# Fitting a minibinder to a helical face of an Hpt domain

This site on an Hpt domain-containing protein from *Geoalkalibacter* sp. poses a mixed chemical problem. Its helices present leucine and isoleucine side chains close to acidic, basic and polar ones. A binder has to cover the nonpolar surface while leaving the neighbouring charges either paired or in water.

Target sequence: MPDDVNIPADLSDLLEDLAGQEGAIKDLINQFNQDAPRYLAQLREAVEKDDARGLEQVAHRLKSLLGIFQAMNAYGMAERLEDCGRSNCWNEVRNLVDEFDAELARVRDYLAGFL

Starting binder, 73 residues: SMEEKEKEFKEILKEFLKEAREARKKYGPDSPEAKKVTKKNKRIALVIFTLLLGPDGAIQLLKEVEREFDGLL

Predicted starting complex, target first:
């Protein structure tokens, strides 16, 4: 098993590909950390209201952002949430949102270290 | 301005397409080298698009660009 559970994101490819443009990387991290609480609240609201389309849309947005940072554990959870919304399937979704919340916090804290 | 950002976006896209085409010509379209160029350009584009348009706008634009250019980006 890769060690990505202990390191919640992998910025090596991003830093290599945007060498000399680290300001853009920091701007994206700041934007993500500022917006993440709102995205999480939108996920929880979609689950509370059985809003399958809303769940799918917000989860897809989070999946894309987490993919940029190669936060693959959180990415996988967002993908499962997206699938729940797409399939209109609510089994264990509240537990998945709680797990995602904790992993998202780990990602945000890790990314903040690069600011 | 938004118009200036749009022009910058188009210049970045043109450069990415040129790099992808050159790599495919030099190394072959299925080579690891050509795929690495495409992957790098997609990552950079997604960062730039997300900063300019927000994540939803970036996702939509990248899908349209990928469709239009047959995966060269």
């Amino acid at each position: 098993m890769p060690d990505d559970v202990n390191i919640p994101a992998d910025l090596s490819d991003l830093l290599e590909d945007l060498a000399g443009q680290e300001g853009a990387i920091k701007d994206l991290i700041n934007q993500f950390n500022q917006d993440a609480p709102r995205y999480l609240a939108q996920l929880r609201e979609a689950v509370e209201k059985d809003d399958a389309r809303g769940l799918e849309q917000v989860a897809h947005r989070l999946k894309s952002l987490l993919g940029i940072f190669q936060a693959m554990n959180a990415y996988g959870m967002a993908e499962r949430l997206e699938d729940c919304g797409r399939s209109n399937c609510w089994n264990e979704v509240r537990n998945l949102v709680d797990e995602f919340d904790a992993e998202l916090a780990r990602v945000r804290d890790y990314l903040a270290g690069f600011l | 301005s938004m118009e200036e950002k749009e022009k910058e976006f188009k210049e970045i896209l043109k450069e990415f397409l040129k790099e992808a085409r050159e790599a495919r010509k030099k190394y072959g379209p299925d080579s690891p080298e050509a795929k690495k160029v495409t992957k790098k350009n997609k990552r950079i584009a997604l960062v730039i698009f997300t900063l300019l348009l927000g994540p939803d706008g970036a996702i939509q634009l990248l899908k349209e660009v990928e469709r239009e250019f047959d995966g060269l980006l």

Every structure here is modelled, and each gain, loss or tie is a computed estimate rather than a measurement.

The starting binder docks mainly through its second helix. Its Lys40 and Arg43 face the target's Asp17, with Arg43 also reaching Asp13, while its Ile44, Leu46, Val47, Thr50 and Leu51 cover the patch formed by the target's Leu18, Leu28 and Ile68. The following loop and third helix lie near the target's Arg61 and Ser64. All substitutions are in the binder, and each candidate is made from and compared with the current lead.

## 1. Ile59→Ala and Glu68→Lys

With Ile59→Ala and Glu68→Lys together, predicted binding is improved. Both lie in the binder's third helix. Alanine gives up the contact Ile59 made with the target's Ser64, and binder position 68 has no lasting target contact with either charge. The contacts don't explain the gain, and neither substitution can be credited alone. This candidate becomes the current lead.

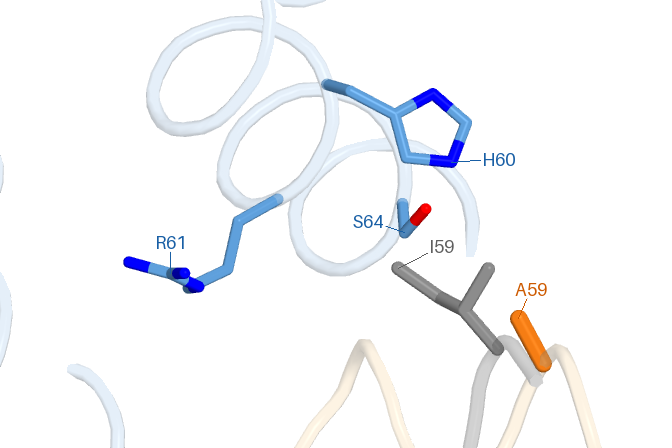
Ile59→Ala near the target's His60, Arg61 and Ser64, with the old side chain gray, the new one orange and target residues blue. Here and below, any dashes link polar atoms that lie close in one sampled model; some don't hold up in repeat predictions, and the text doesn't count them.

## 2. Val47→Ile and Pro55→Val

Pairing Val47→Ile with Pro55→Val has a negative predicted effect. Isoleucine keeps valine's contacts with the target's Leu18 and Leu28 and adds Leu14 and Ile68. In the loop, Val55 trades the target's Arg61 for Asp35 and Tyr39, and binder Asp56 pairs with target Arg38. However, binder Arg43 no longer rests against Asp13 and Asp17, and binder Leu51 leaves Ala24. The new contacts may come at the cost of how the helix sits.

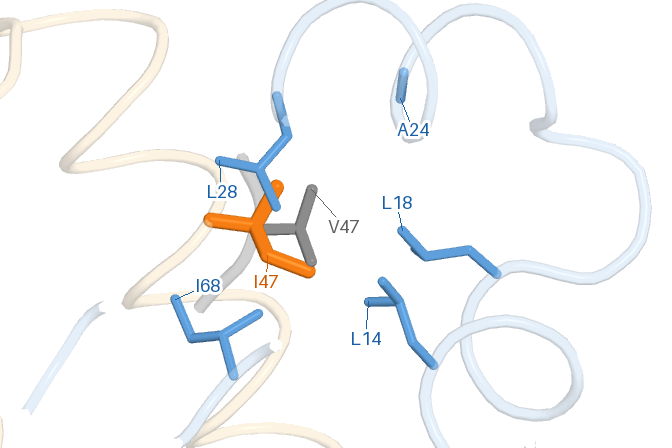
Val47→Ile among the target's Leu14, Leu18, Leu28 and Ile68.

## 3. Arg43→Glu and Val47→Ser

The candidate carrying Arg43→Glu and Val47→Ser is expected to be a much weaker binder, and it has no reliable docked structure. Glutamate puts a negative charge where arginine formed salt bridges with the target's Asp13 and Asp17. Serine puts a hydroxyl where valine met the target's leucines. Either could be responsible.

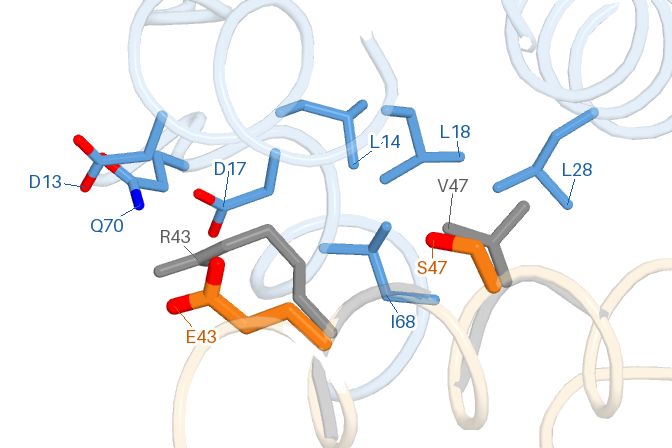
Arg43→Glu and Val47→Ser overlaid on the earlier pose, near the target's Asp13, Asp17, Leu18 and Leu28.

## 4. Ala45→Met

Ala45→Met leaves predicted binding essentially unchanged. Although it is in the docking helix, neither side chain holds a contact with the target. A salt bridge appears between binder Lys36 and target Glu16 without a clear benefit, and the lead keeps alanine.

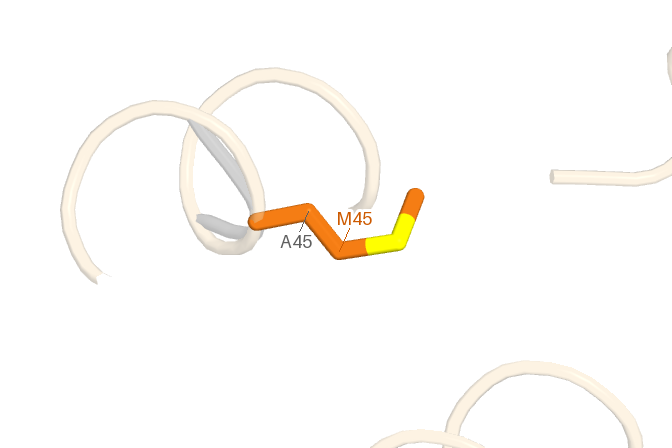
Ala45→Met, with no target residue close enough to draw.

## 5. Val47→Asp

Val47→Asp sharply reduces predicted binding. The binder's valine lay against the target's Leu18 and Leu28, and with aspartate the placement becomes uncertain. A carboxylate pressed against leucines would shed water without gaining a partner, a likely cost here.

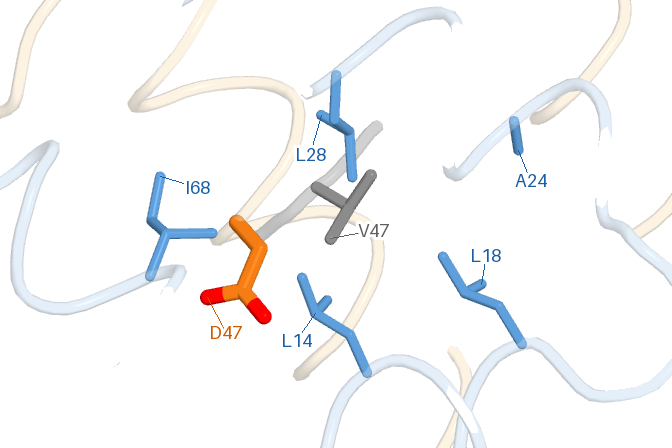
Val47→Asp beside the target's Leu14, Leu18, Leu28 and Ile68.

## 6. Val47→Ile

For Val47→Ile alone, the predicted effect is strongly negative, with no dependable binding mode. Isoleucine is only a methylene larger than valine, which suggests that fit against the target's Leu18 and Leu28 matters as well as nonpolar character. It did dock alongside Pro55→Val in candidate 2, at a smaller loss, so the cost seems to depend on context.

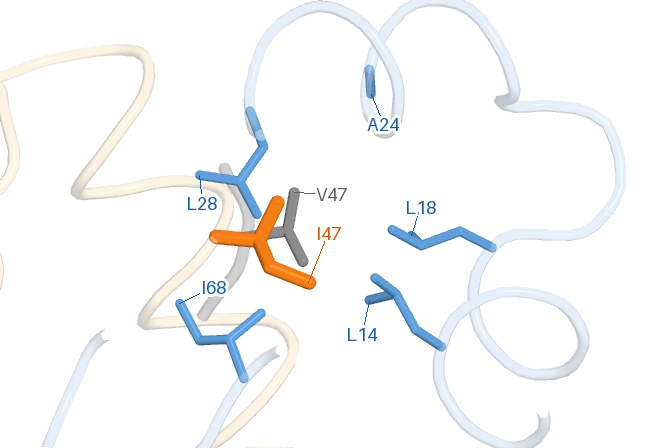
Val47→Ile facing the target's Leu18, Ala24 and Leu28.

## 7. Leu46→Met and Asp56→Glu

Predicted binding holds about level with Leu46→Met and Asp56→Glu. Methionine touches the target's Ile68 as leucine did. In the loop, glutamate keeps the salt bridge to the target's Arg61 and also lies against that residue. Each preserves the original chemistry, which probably explains the tie. Neither is carried forward.

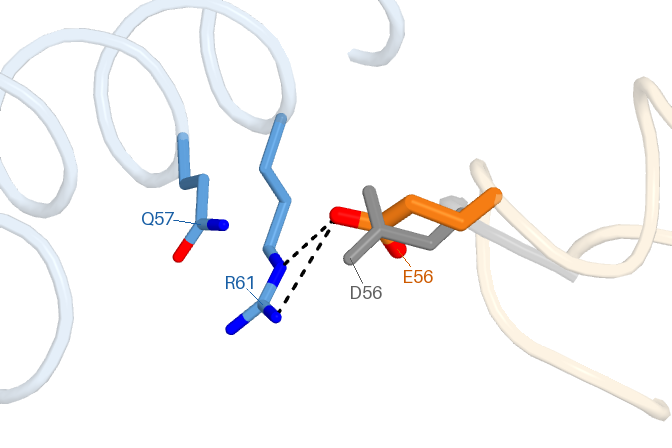
Asp56→Glu near the target's Gln57 and Arg61.

## 8. Lys10→Arg

Lys10→Arg makes no real difference to predicted binding. It keeps a positive charge in the binder's first helix, where neither residue engages the target. The lead stays as it is.

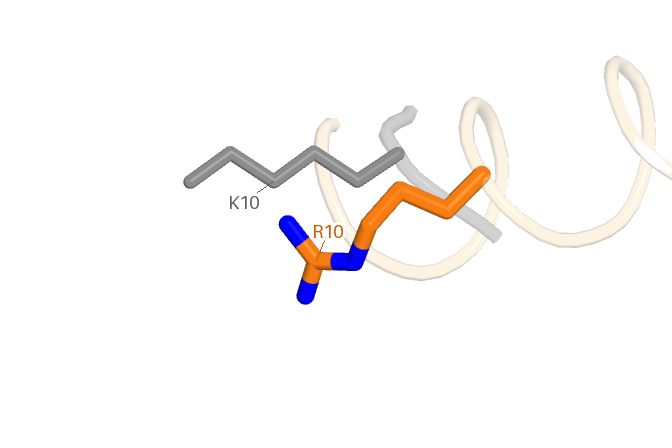
Lys10→Arg, with no target residue within drawing range.

## 9. Ile44→Gly and Leu51→Ala

Combining Ile44→Gly and Leu51→Ala is expected to give a far weaker binder, and the model cannot place it with confidence. Ile44 covered the target's Asp17 and Leu18, and Leu51 covered Ala24, Asp27 and Leu28. Both substitutions strip nonpolar bulk from the docking helix, and glycine may also loosen it. Their shares of the loss can't be separated.

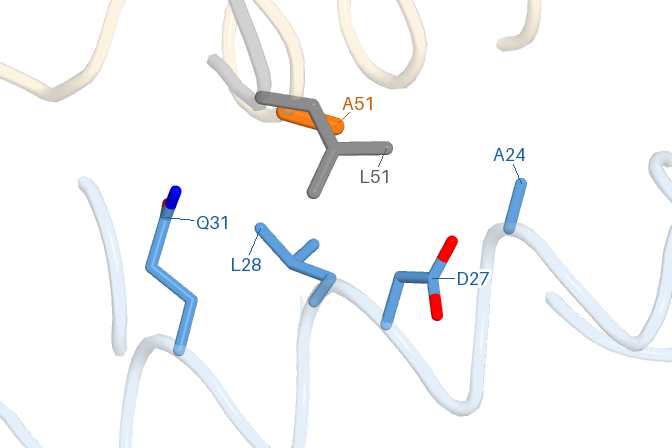
Leu51→Ala overlaid on the earlier pose, by the target's Ala24, Asp27, Leu28 and Gln31.

## 10. Lys40→Arg and Arg43→Asn

With Lys40→Arg and Arg43→Asn, predicted binding is reduced. Arg40 touches the target's Asp17 as lysine did. Asn43 hydrogen-bonds to Asp17, but loses arginine's salt bridges and its reach to the target's Asp13 and Leu14. Binder Lys39 now pairs with Asp13, so neighbouring positive charges may partly cover for the missing arginine.

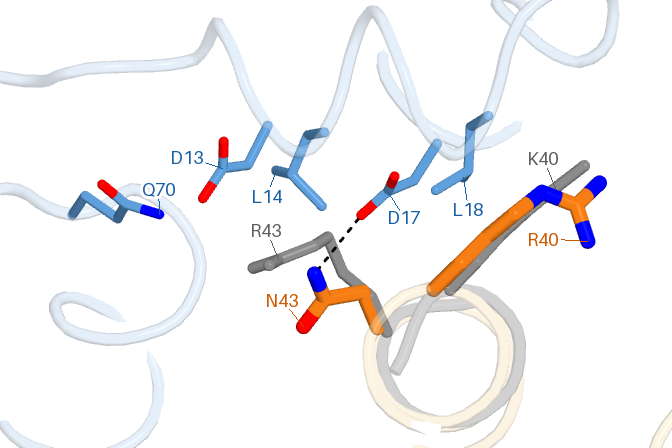
Arg43→Asn and Lys40→Arg near the target's Asp13, Leu14 and Asp17.

## 11. Arg43→Gln and Val47→Tyr

The predicted effect of Arg43→Gln with Val47→Tyr is heavily negative, and no trustworthy complex emerges. Glutamine has no charge to offer the target's Asp13 and Asp17, while tyrosine brings a large ring to a spot where even isoleucine fared poorly. Both plausibly contribute.

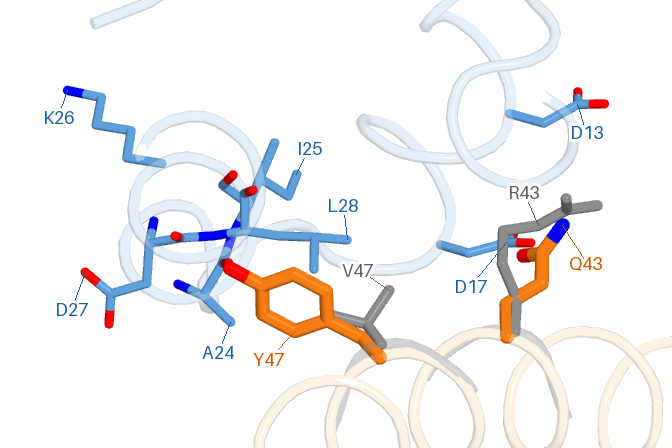
Val47→Tyr and Arg43→Gln overlaid on the earlier pose, near the target's Asp13, Asp17, Ala24 and Leu28.

## 12. Arg43→Met

Arg43→Met greatly reduces predicted binding and leaves the docking unresolved. This candidate isolates position 43. Methionine is long and flexible, and could in principle lie along the target's Leu14, but it cannot form salt bridges with Asp13 and Asp17. That points to arginine's charged, hydrogen-bonding tip as the important part.

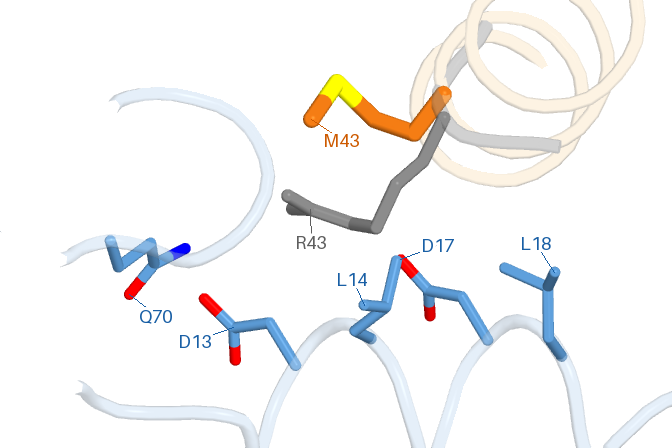
Arg43→Met overlaid on the earlier pose, beside the target's Asp13, Leu14 and Asp17.

## 13. Ile44→Val and Leu46→Glu

Ile44→Val with Leu46→Glu is about neutral for predicted binding. Valine still reaches the target's Asp17 and Leu18. Glutamate still touches the target's Ile68, perhaps with its methylenes while the carboxylate stays in water. The lead takes neither substitution.

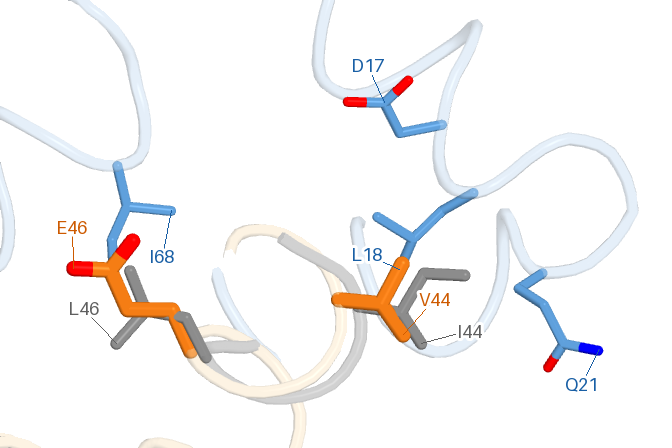
Ile44→Val and Leu46→Glu near the target's Asp17, Leu18 and Ile68.

## 14. Arg43→Ser and Leu51→Val

A much weaker binder is expected from Arg43→Ser plus Leu51→Val, with no convincing docked arrangement. Serine is short and uncharged, a poor match for the target's Asp13 and Asp17. Valine has less reach toward the target's Ala24, Asp27 and Leu28. Since replacing Arg43 alone can cause a loss this large, the result says little about position 51.

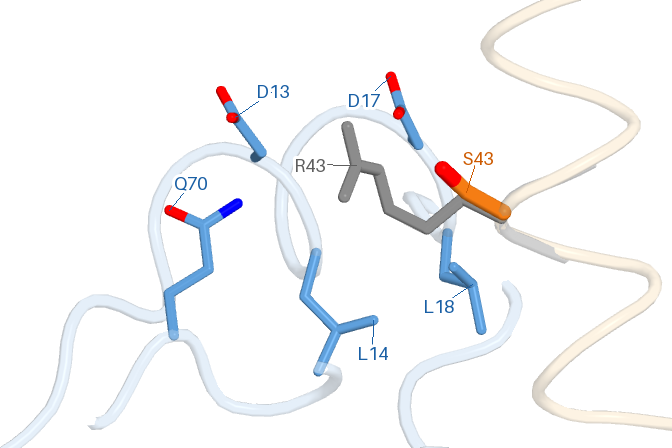
Arg43→Ser overlaid on the earlier pose, facing the target's Asp13, Leu14 and Asp17.

## 15. Leu46→Glu

On its own, Leu46→Glu reduces predicted binding. Contact with the target's Ile68 persists, but binder Arg43 loses its packing and salt bridge with target Asp13. Glutamate one helical turn away might compete for the arginine. Any such cost depends on context, since the same substitution was tolerated with Ile44→Val, for reasons the contacts don't reveal.

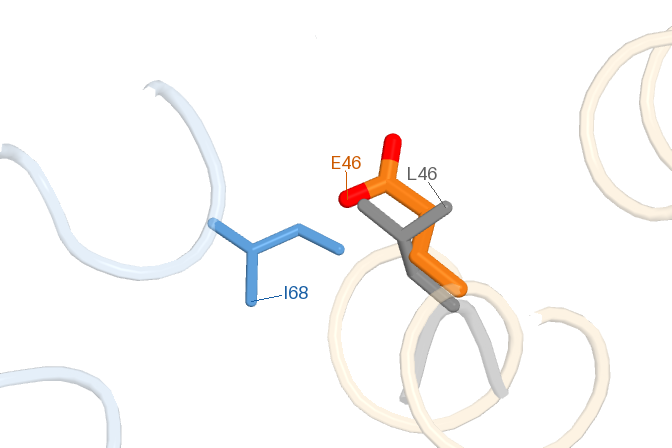
Leu46→Glu next to the target's Ile68.

## 16. Thr38→Val

Thr38→Val greatly improves predicted binding. Neither residue, in the binder's second helix, keeps a contact with the target, yet the binder shifts position. Its Lys36 forms a salt bridge with target Glu16, its Val47 reaches Ile68, and its Thr50 makes a backbone hydrogen bond with Gln31. Meanwhile, binder Ile44 leaves Asp17 and Leu18, and Pro55 leaves Arg61.

Swapping a hydroxyl for a methyl may alter the binder's internal packing and so the way it presents this helix, though that is an inference. This candidate becomes the current lead.

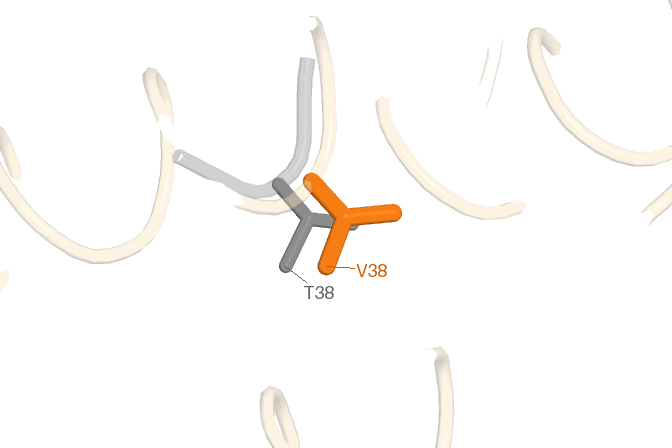
Thr38→Val with the old binder overlaid on the new pose and no target residue close enough to draw.

## 17. Lys40→Arg and Arg43→Asp

Under Lys40→Arg and Arg43→Asp, predicted binding falls steeply and no credible pose remains. In the current lead, Arg43 hydrogen-bonds to the backbone of the target's Gly67 and Ile68 as well as pairing with Asp13 and Asp17. Aspartate cannot donate those bonds and would probably repel the acids. Arginine at position 40, where lysine touched Asp17, does not rescue it.

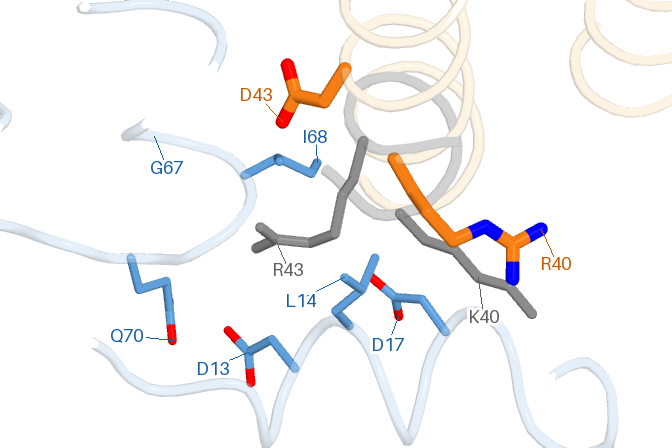
Arg43→Asp and Lys40→Arg near the target's Asp13, Asp17, Gly67 and Ile68.

## 18. Asp56→Trp and Ala59→Trp

Asp56→Trp with Ala59→Trp has a large negative predicted effect. Trp56 lies against the target's His60, giving up the salt bridge that aspartate now makes with target Arg38. Trp59 only grazes His60, much as alanine grazed Arg61. The contact changes listed for Thr38→Val are also reversed, suggesting that the bulky rings push the binder back toward its earlier position.

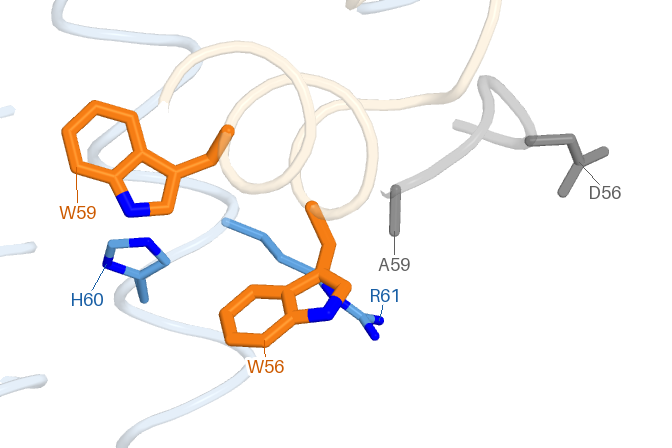
Asp56→Trp and Ala59→Trp near the target's His60 and Arg61, with the old binder overlaid on the new pose.

## 19. Ala58→Pro and Ala59→Ile

The candidate with Ala58→Pro and Ala59→Ile is expected to be a stronger binder. Pro58, like alanine, only brushes the target's Arg61, but it may stiffen the loop leading into the third helix. Ile59 settles against the target's Gln57, His60 and Arg61. Binder Lys63 gains a salt bridge with target Glu56, while Pro55 loses contact with target Arg38.

Isoleucine is the starting residue restored, but it met Ser64 then, so its value probably depends on the pose. The credit can't be split between the substitutions, and both are kept.

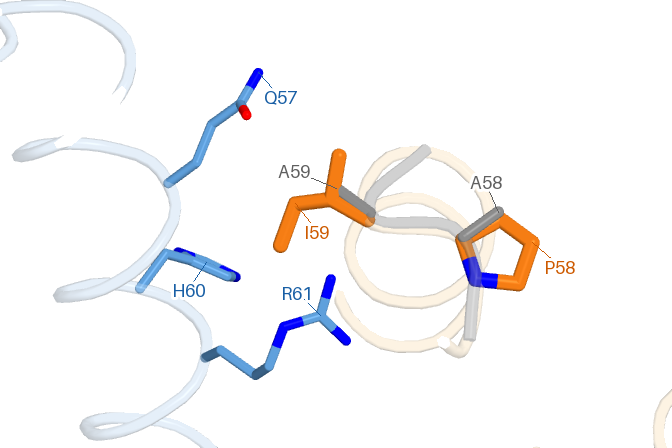
Ala59→Ile and Ala58→Pro beside the target's Gln57, His60 and Arg61.

## The final design and what the target wants

Candidate 19 is the best design overall: SMEEKEKEFKEILKEFLKEAREARKKYGPDSPEAKKVVKKNKRIALVIFTLLLGPDGPIQLLKEVERKFDGLL

It differs from the start by Thr38→Val, Ala58→Pro and Glu68→Lys. Its predicted binding is much stronger, and its interface is modelled with confidence.

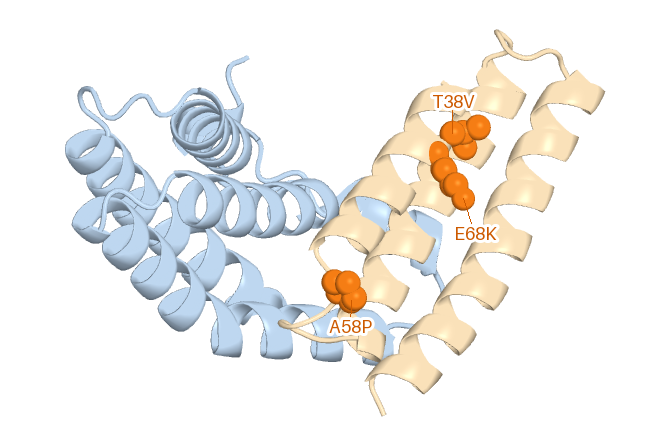
The final complex, with the target pale blue, the binder pale orange and side chains that differ from the start shown as orange spheres.

The predictions favor arginine at binder position 43, where it pairs with the target's Asp13 and Asp17 and hydrogen-bonds to the backbone of Gly67 and Ile68. Every candidate replacing it loses ground. They also favor a small nonpolar valine at binder position 47, against the target's Leu18 and Ile68. Binder Leu46, Thr50 and Leu51 complete the cover over Ile68, Leu28 and Ala24, although the evidence for Leu51 comes only from paired substitutions.

Around that core, the best model pairs binder Lys36 and Lys63 with target Glu16 and Glu56. It sets the third helix against the target's His60, Arg61 and Ser64 through binder Ile59, Leu62 and Glu66. Away from direct contact, valine is strongly favored over threonine at binder position 38.

The predictions argue against acidic or neutral residues at binder position 43, and against charge or extra bulk at 47. They also disfavor shrinking 44 and 51 together and placing tryptophans at both 56 and 59, while glutamate at 46 is at best neutral.